Designing a minibinder for a Streptomyces peptidase inhibitor

The target is a Streptomyces peptidase inhibitor, or possibly one domain of it: MKFGTRRSVAVLAAGMGVFAASLSSAPAAQADSLGCPVAYVCFYSADGATTGYFQDITATWQTLSASRGAAAVFNARLRNGALLHFTNGATRCVRPGENRNDLRKIGTVDKIRIVTSDNC

The starting binder, our first reference, is: SKLLRVIEEKMGEFLQVVAAVGPKDEKKLKAAFKRVLTEVEAKVTDSDEDKKLFEDFEKVMVGHLNFVLSFQ

Predicted starting complex, target first:
């Protein structure tokens, strides 16, 4: 009979309850991942931790909270540019498939607007 | 479209590899990159819409791989 260590599976079942409780918060499962889901624009700290996920095309600026002052951005959308606003008034377009790791050299990023054009 | 759903699924598989190995295992990242592109390409029909969608996906995947590797 071979159930000694295999019967400890009951401990693994307890982990499902914890996972279910975690789903009620933000998409924290990807918080420290460099990956960016398709159709998203993702912001990153200097350490490479994901600080925010954005997918909505909007007519007005979306204000950044956790992603304010991010070091890097990646546009994982197949279409639609991401227009960035900085506190000093600068703006930058991040095209589909483009990344930037120089945001802090420009300023403190504080807003995003995903637009219909690829080139902003 | 049917191809877009395949793209979403296969990008999810690539992201699981990125999360598991991070930027340091370039060999595993490149292997996952190639597998994902091959599997998605196999689903591309003769339509101009699918061909353009795959071209756009390939550009994003190249951008994604380069971005992850830049954190080495």

All structures and binding effects here are inferred by computation, not observed in experiments.

Design 1. Val68→Trp changes a residue in the binder's third helix that rests against target Leu34. The variant is a drop, predicted to bind far worse. It has no reliable pose, so we can only suspect that the indole is too bulky here.

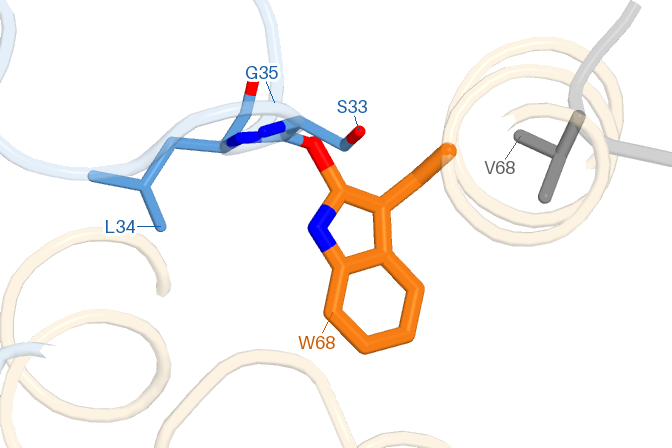
Val68→Trp near target Ser33, Leu34 and Gly35, with the old side chain gray, the new one orange and the target's residues blue. Dashes in these pictures mark polar contacts in a single prediction; the text counts only contacts that most of the models share.

Design 2. Glu8→Arg + Val68→Tyr alters the binder's contacts with target Val38 and Leu34, respectively. Given this pair, the binder will likely bind much more weakly. Again no convincing pose emerges. Another aromatic at 68 fits the crowding idea, but the charge reversal could also contribute.

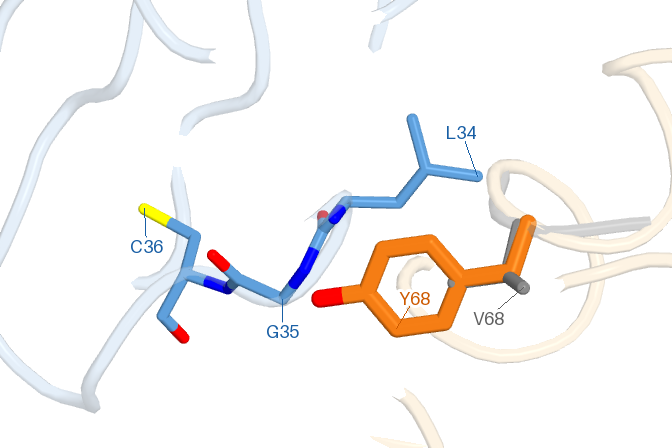
Val68→Tyr laid onto the earlier pose, beside target Leu34, Gly35 and Cys36.

Design 3. Leu15→Asn replaces a first-helix leucine lying against target Gly35, Cys36 and Pro37. Predicted affinity improves greatly, and this becomes the reference. Asn15 gives up Pro37 but hydrogen-bonds to the Cys36 backbone, while binder His64 moves its hydrogen bond from that backbone to target Leu34's. The loop's exposed peptide groups probably suit an amide better than a hydrocarbon.

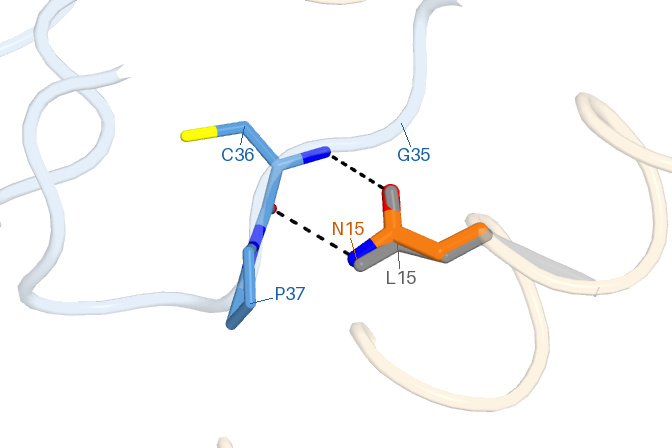
Leu15→Asn beside target Gly35, Cys36 and Pro37, with the old binder laid onto the new pose.

Design 4. Phe67→Tyr adds a hydroxyl to a third-helix ring that sits against target Tyr44, Ala72, Phe74 and Asn99. Introducing it sharply decreases computed affinity. The binder shifts, and Tyr67 keeps these neighbours except Phe74. There may be little room for a longer side chain.

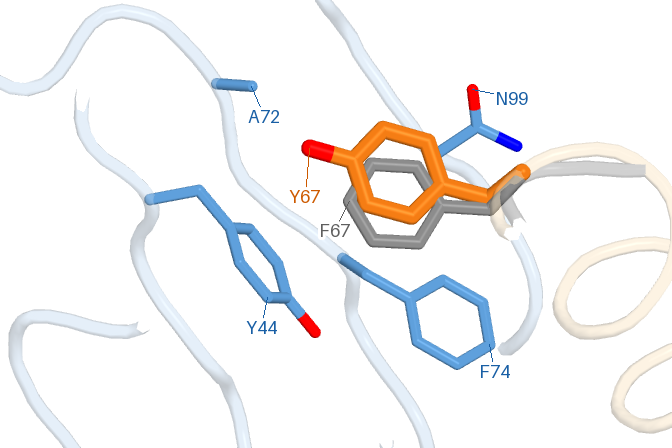
Phe67→Tyr among target Tyr44, Ala72, Phe74 and Asn99, with the old binder laid onto the new pose.

Design 5. Arg35→Lys + Phe71→Ser pairs a second-helix position that has no lasting target contact with a third-helix ring touching target Leu34 and Gly48. Per the model, the pair probably lowers affinity a great deal. Neither new residue engages the target, the pose moves, and binder His64 loses its hydrogen bond. Lost hydrophobic cover at 71 is the natural suspect, though the edits are not separated.

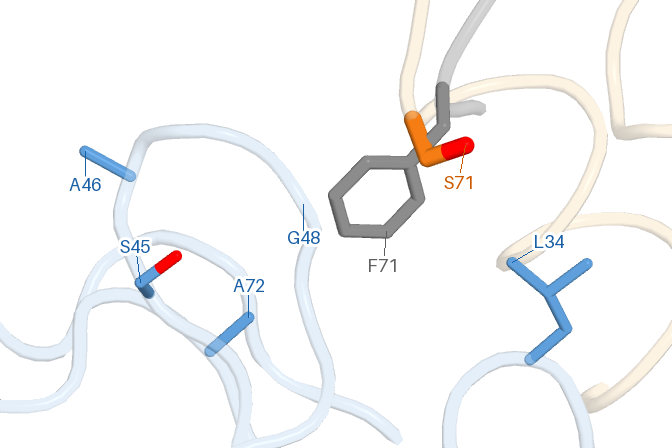
Phe71→Ser with target Leu34, Ser45, Ala46, Gly48 and Ala72.

Design 6. Let's take Arg35→Thr + Val60→Thr. Binder Arg35 is clear of the target, while Val60, in the third helix, nestles against target Ala76, Leu78 and Gly97. The pair badly hurts predicted binding. Thr60 keeps those neighbours, and the binder's Gly63 backbone gains a hydrogen bond to target Asn99, but binder Leu53 and Phe57 leave target Leu78. A hydroxyl may be unwelcome in this nonpolar patch, though Thr35 could share the blame.

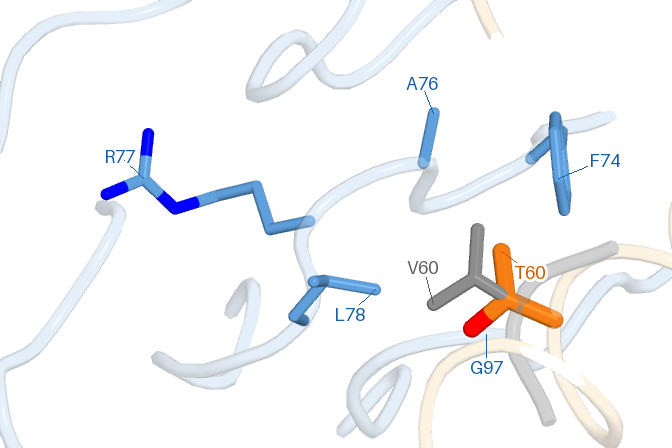
Val60→Thr with target Phe74, Ala76, Arg77, Leu78 and Gly97.

Design 7. Glu8→Leu + Ala19→Asp changes first-helix residues that touch target Val38 and just graze target Ser33, respectively. The variant is a drop, with far weaker modelled binding. Leu8 stays on Val38, Asp19 hydrogen-bonds to Ser33 and the target's Gly35 backbone, and binder Asp56 pairs with target Arg79. But the pose shifts, and binder Leu53 and Phe57 release target Leu78. The new polar contacts apparently do not repay the lost packing.

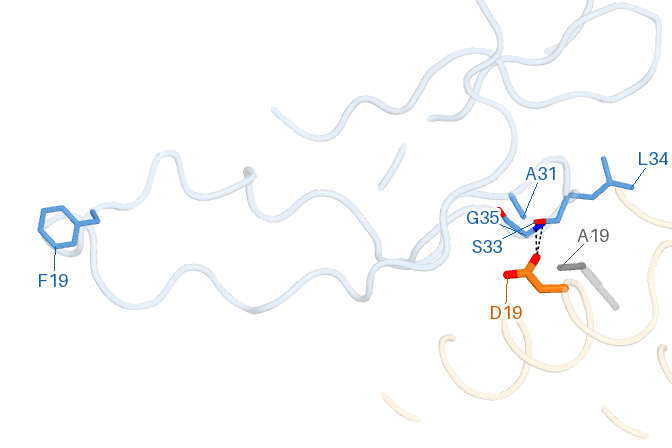
Ala19→Asp near target Ala31, Ser33, Leu34 and Gly35.

Design 8. Phe71→Leu, on its own, replaces the binder ring over target Leu34 and Gly48. With this edit, the binder will likely bind far worse. Leu71 reaches only Leu34, the pose moves, and binder His64 loses its hydrogen bond, although binder Asp56 gains a salt bridge to target Arg79. Hydrophobicity alone seems insufficient; the ring's breadth probably matters.

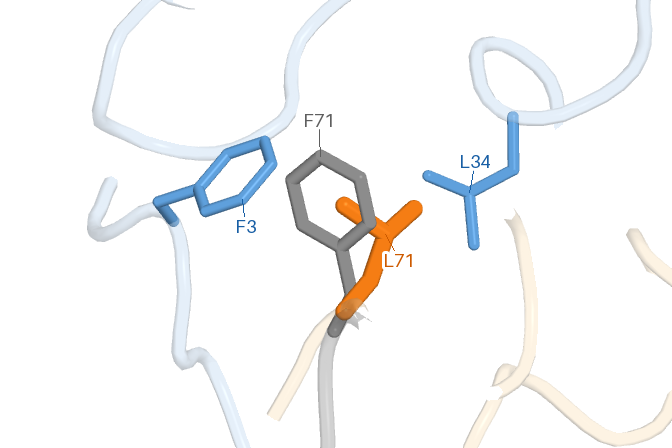
Phe71→Leu near target Phe3 and Leu34, with the old binder laid onto the new pose.

Design 9. Arg35→Lys + Asp56→Leu changes the binder's noncontacting arginine and a third-helix aspartate lying on target Leu78. Computed affinity improves, and both edits enter the reference. Lys35 stays off the interface, while Leu56 touches target Leu78 and Arg79. The binder's Gly63 backbone hydrogen-bonds to target Asn99, and its His64 loses contact with target Cys36. Leucine plausibly suits Leu78 better than a carboxylate does, but this design cannot apportion credit.

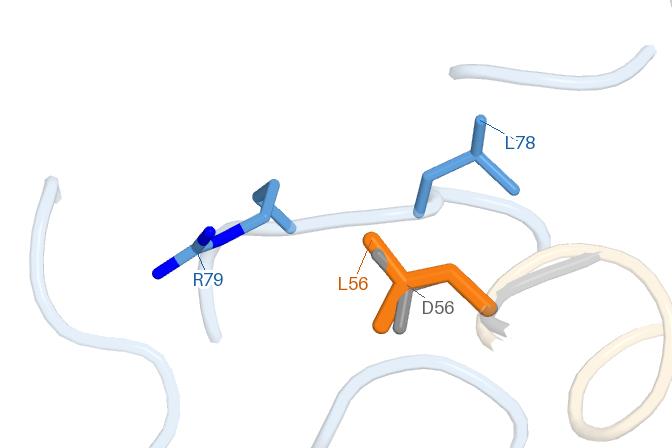
Asp56→Leu beside target Leu78 and Arg79, with the old binder laid onto the new pose.

Design 10. Val62→Thr alters a third-helix residue with no persistent target contact. Introducing it greatly decreases predicted affinity. Thr62 makes no steady contact either, and binder Ile7 slips off target Val38. The contacts do not really explain so large an effect; the binder's own packing may be disturbed.

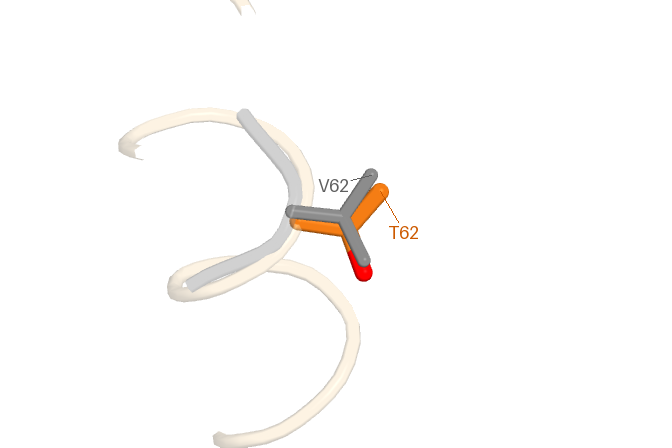
Val62→Thr, with no target residue near enough to draw.

Design 11. Leu56→Asp reverts the binder residue touching target Leu78 and Arg79, keeping Lys35. According to the model, this probably lowers affinity. Asp56 touches only Leu78, although binder His64 regains target Cys36. This isolates a contribution from leucine in this background, presumably through nonpolar packing.

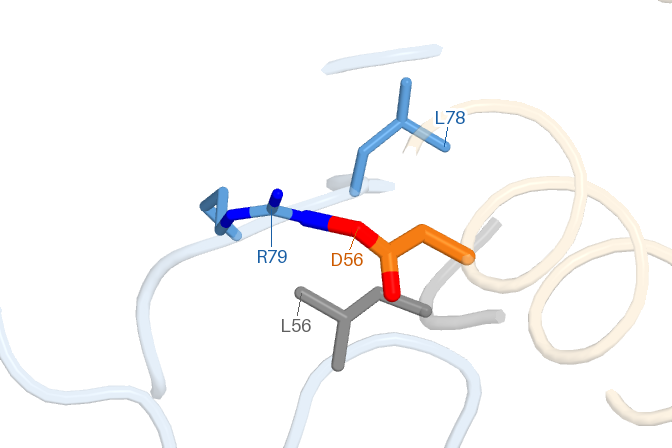
Leu56→Asp beside target Leu78 and Arg79.

Design 12. Consider Phe67→Trp, which enlarges the binder ring against target Tyr44, Ala72, Phe74 and Asn99. It severely hurts modelled binding. Trp67 keeps all those neighbours, but binder Gly63 loses its bond to Asn99, and binder His64 switches its hydrogen bond from the target's Leu34 backbone to Cys36's. As with tyrosine, extra bulk is the likely problem.

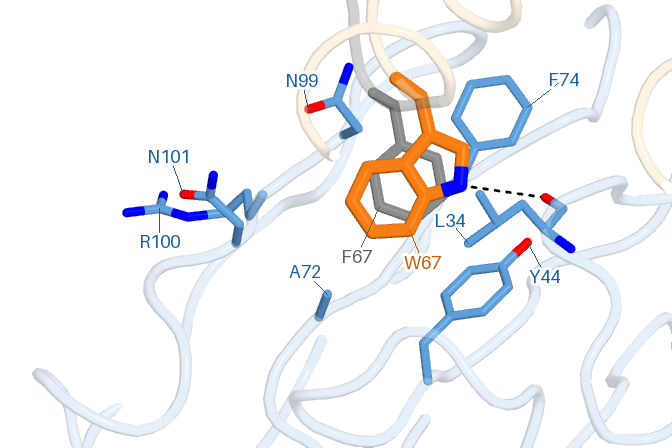
Phe67→Trp with nearby target residues including Tyr44, Ala72, Phe74 and Asn99.

Design 13. Gly22→Leu adds a side chain in the loop after the binder's first helix, where the glycine has no stable target contact. This variant is a drop, expected to bind worse. Leu22 finds no partner, and neighbouring Pro23 comes away from target Leu34. Glycine may permit a backbone turn that positions the proline.

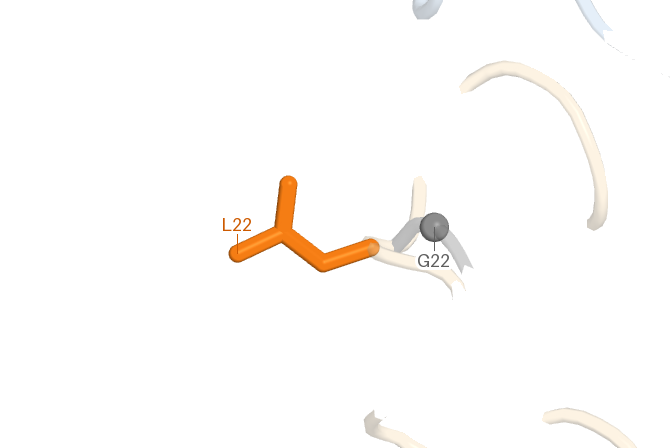
Gly22→Leu, with no target residue close enough to show.

Design 14. Val60→Thr, now alone, changes the binder residue against target Ala76, Leu78 and Gly97. Given this edit, the binder will likely bind far more weakly. Thr60 retains these contacts, while binder Ala19 picks up target Ala31 and binder Ile7 loses target Val38. Threonine is nearly valine's shape, so the cost probably comes from burying a hydroxyl.

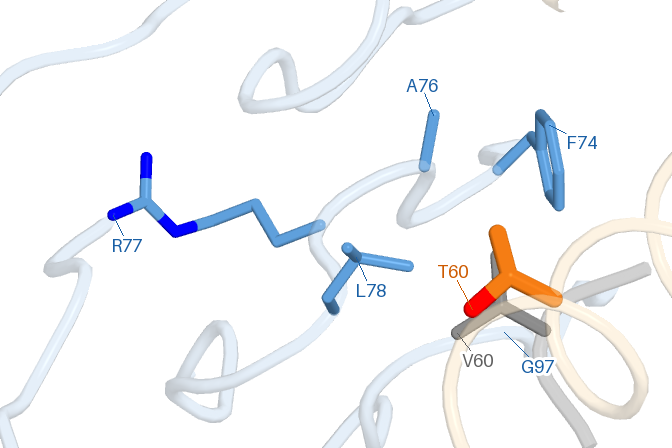
Val60→Thr among target Phe74, Ala76, Arg77, Leu78 and Gly97.

Design 15. Phe67→Val shrinks the binder side chain facing target Tyr44, Ala72, Phe74 and Asn99. Predicted affinity improves over the reference, and the edit is carried forward. Val67 gives up only Ala72, and binder Phe71 now reaches Tyr44. Binder His64 settles on target Cys36, bonding to its backbone instead of Leu34's, a switch also seen with tryptophan and so hardly the explanation. More likely, a compact side chain lets the helix seat better.

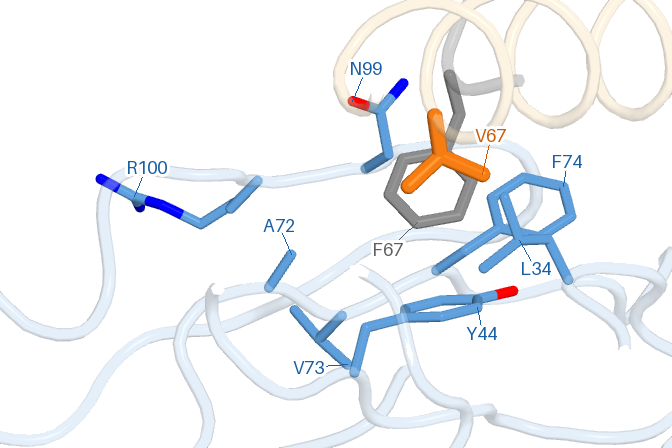
Phe67→Val with nearby target residues including Tyr44, Ala72, Phe74 and Asn99.

Design 16. Leu56→Asp returns in the Val67 background, where the binder's leucine touches only target Leu78. Introducing it leaves computed affinity about unchanged, and the reference keeps leucine. Asp56 forms a salt bridge with target Arg79, while binder Val60 loses Leu78. That ion pair, absent in design 11, may offset the lost packing.

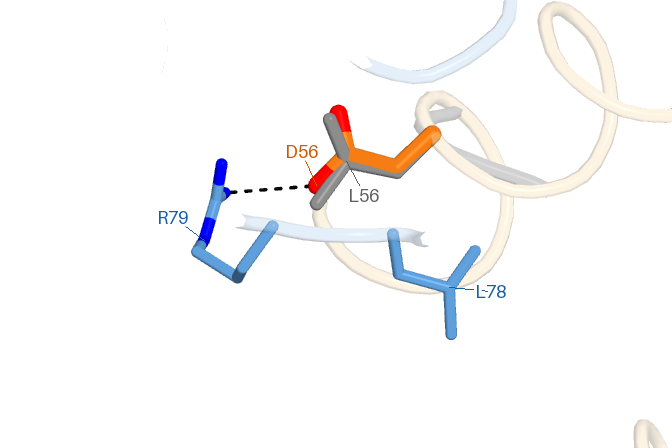
Leu56→Asp next to target Leu78 and Arg79.

The best overall is design 15, carrying Leu15→Asn + Arg35→Lys + Asp56→Leu + Phe67→Val. It has a confidently modelled interface and is predicted to bind far better than the start: SKLLRVIEEKMGEFNQVVAAVGPKDEKKLKAAFKKVLTEVEAKVTDSDEDKKLFELFEKVMVGHLNVVLSFQ

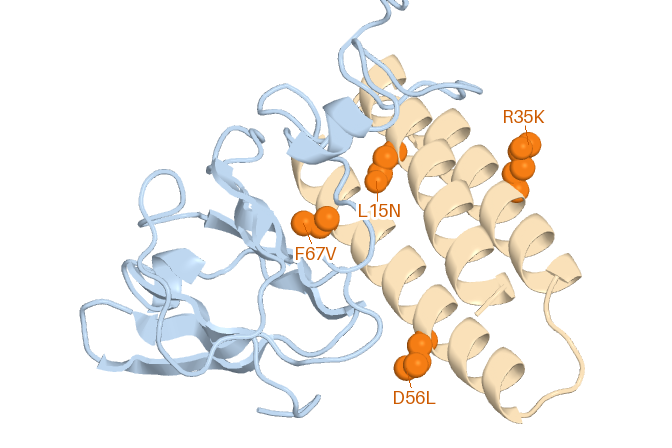
The final complex, with the target pale blue, the binder pale orange and side chains that differ from the start as orange spheres.

For this target, the predictions favor a largely nonpolar third helix with a few well-placed hydrogen bonds. On the binder, Asn15 and His64 bond to the target's Cys36 backbone, and the Gly63 backbone bonds to target Asn99. Binder position 60 wants a nonpolar side chain like valine against target Ala76 and Leu78, and 67 a compact one against target Tyr44 and Phe74. Beside target Leu34, binder 68 does best as valine and 71 as phenylalanine, among the residues tried. Binder 56 favors leucine on target Leu78, though aspartate can match it when paired with target Arg79. Binder Ile7, Glu8 and Met11 cover target Val38.

The predictions argue against large aromatics at binder 67 or 68, shrinking Phe71, threonine at 60 or 62, and leucine in place of Gly22. They also give little reason to add polar contacts at the expense of packing on target Leu78.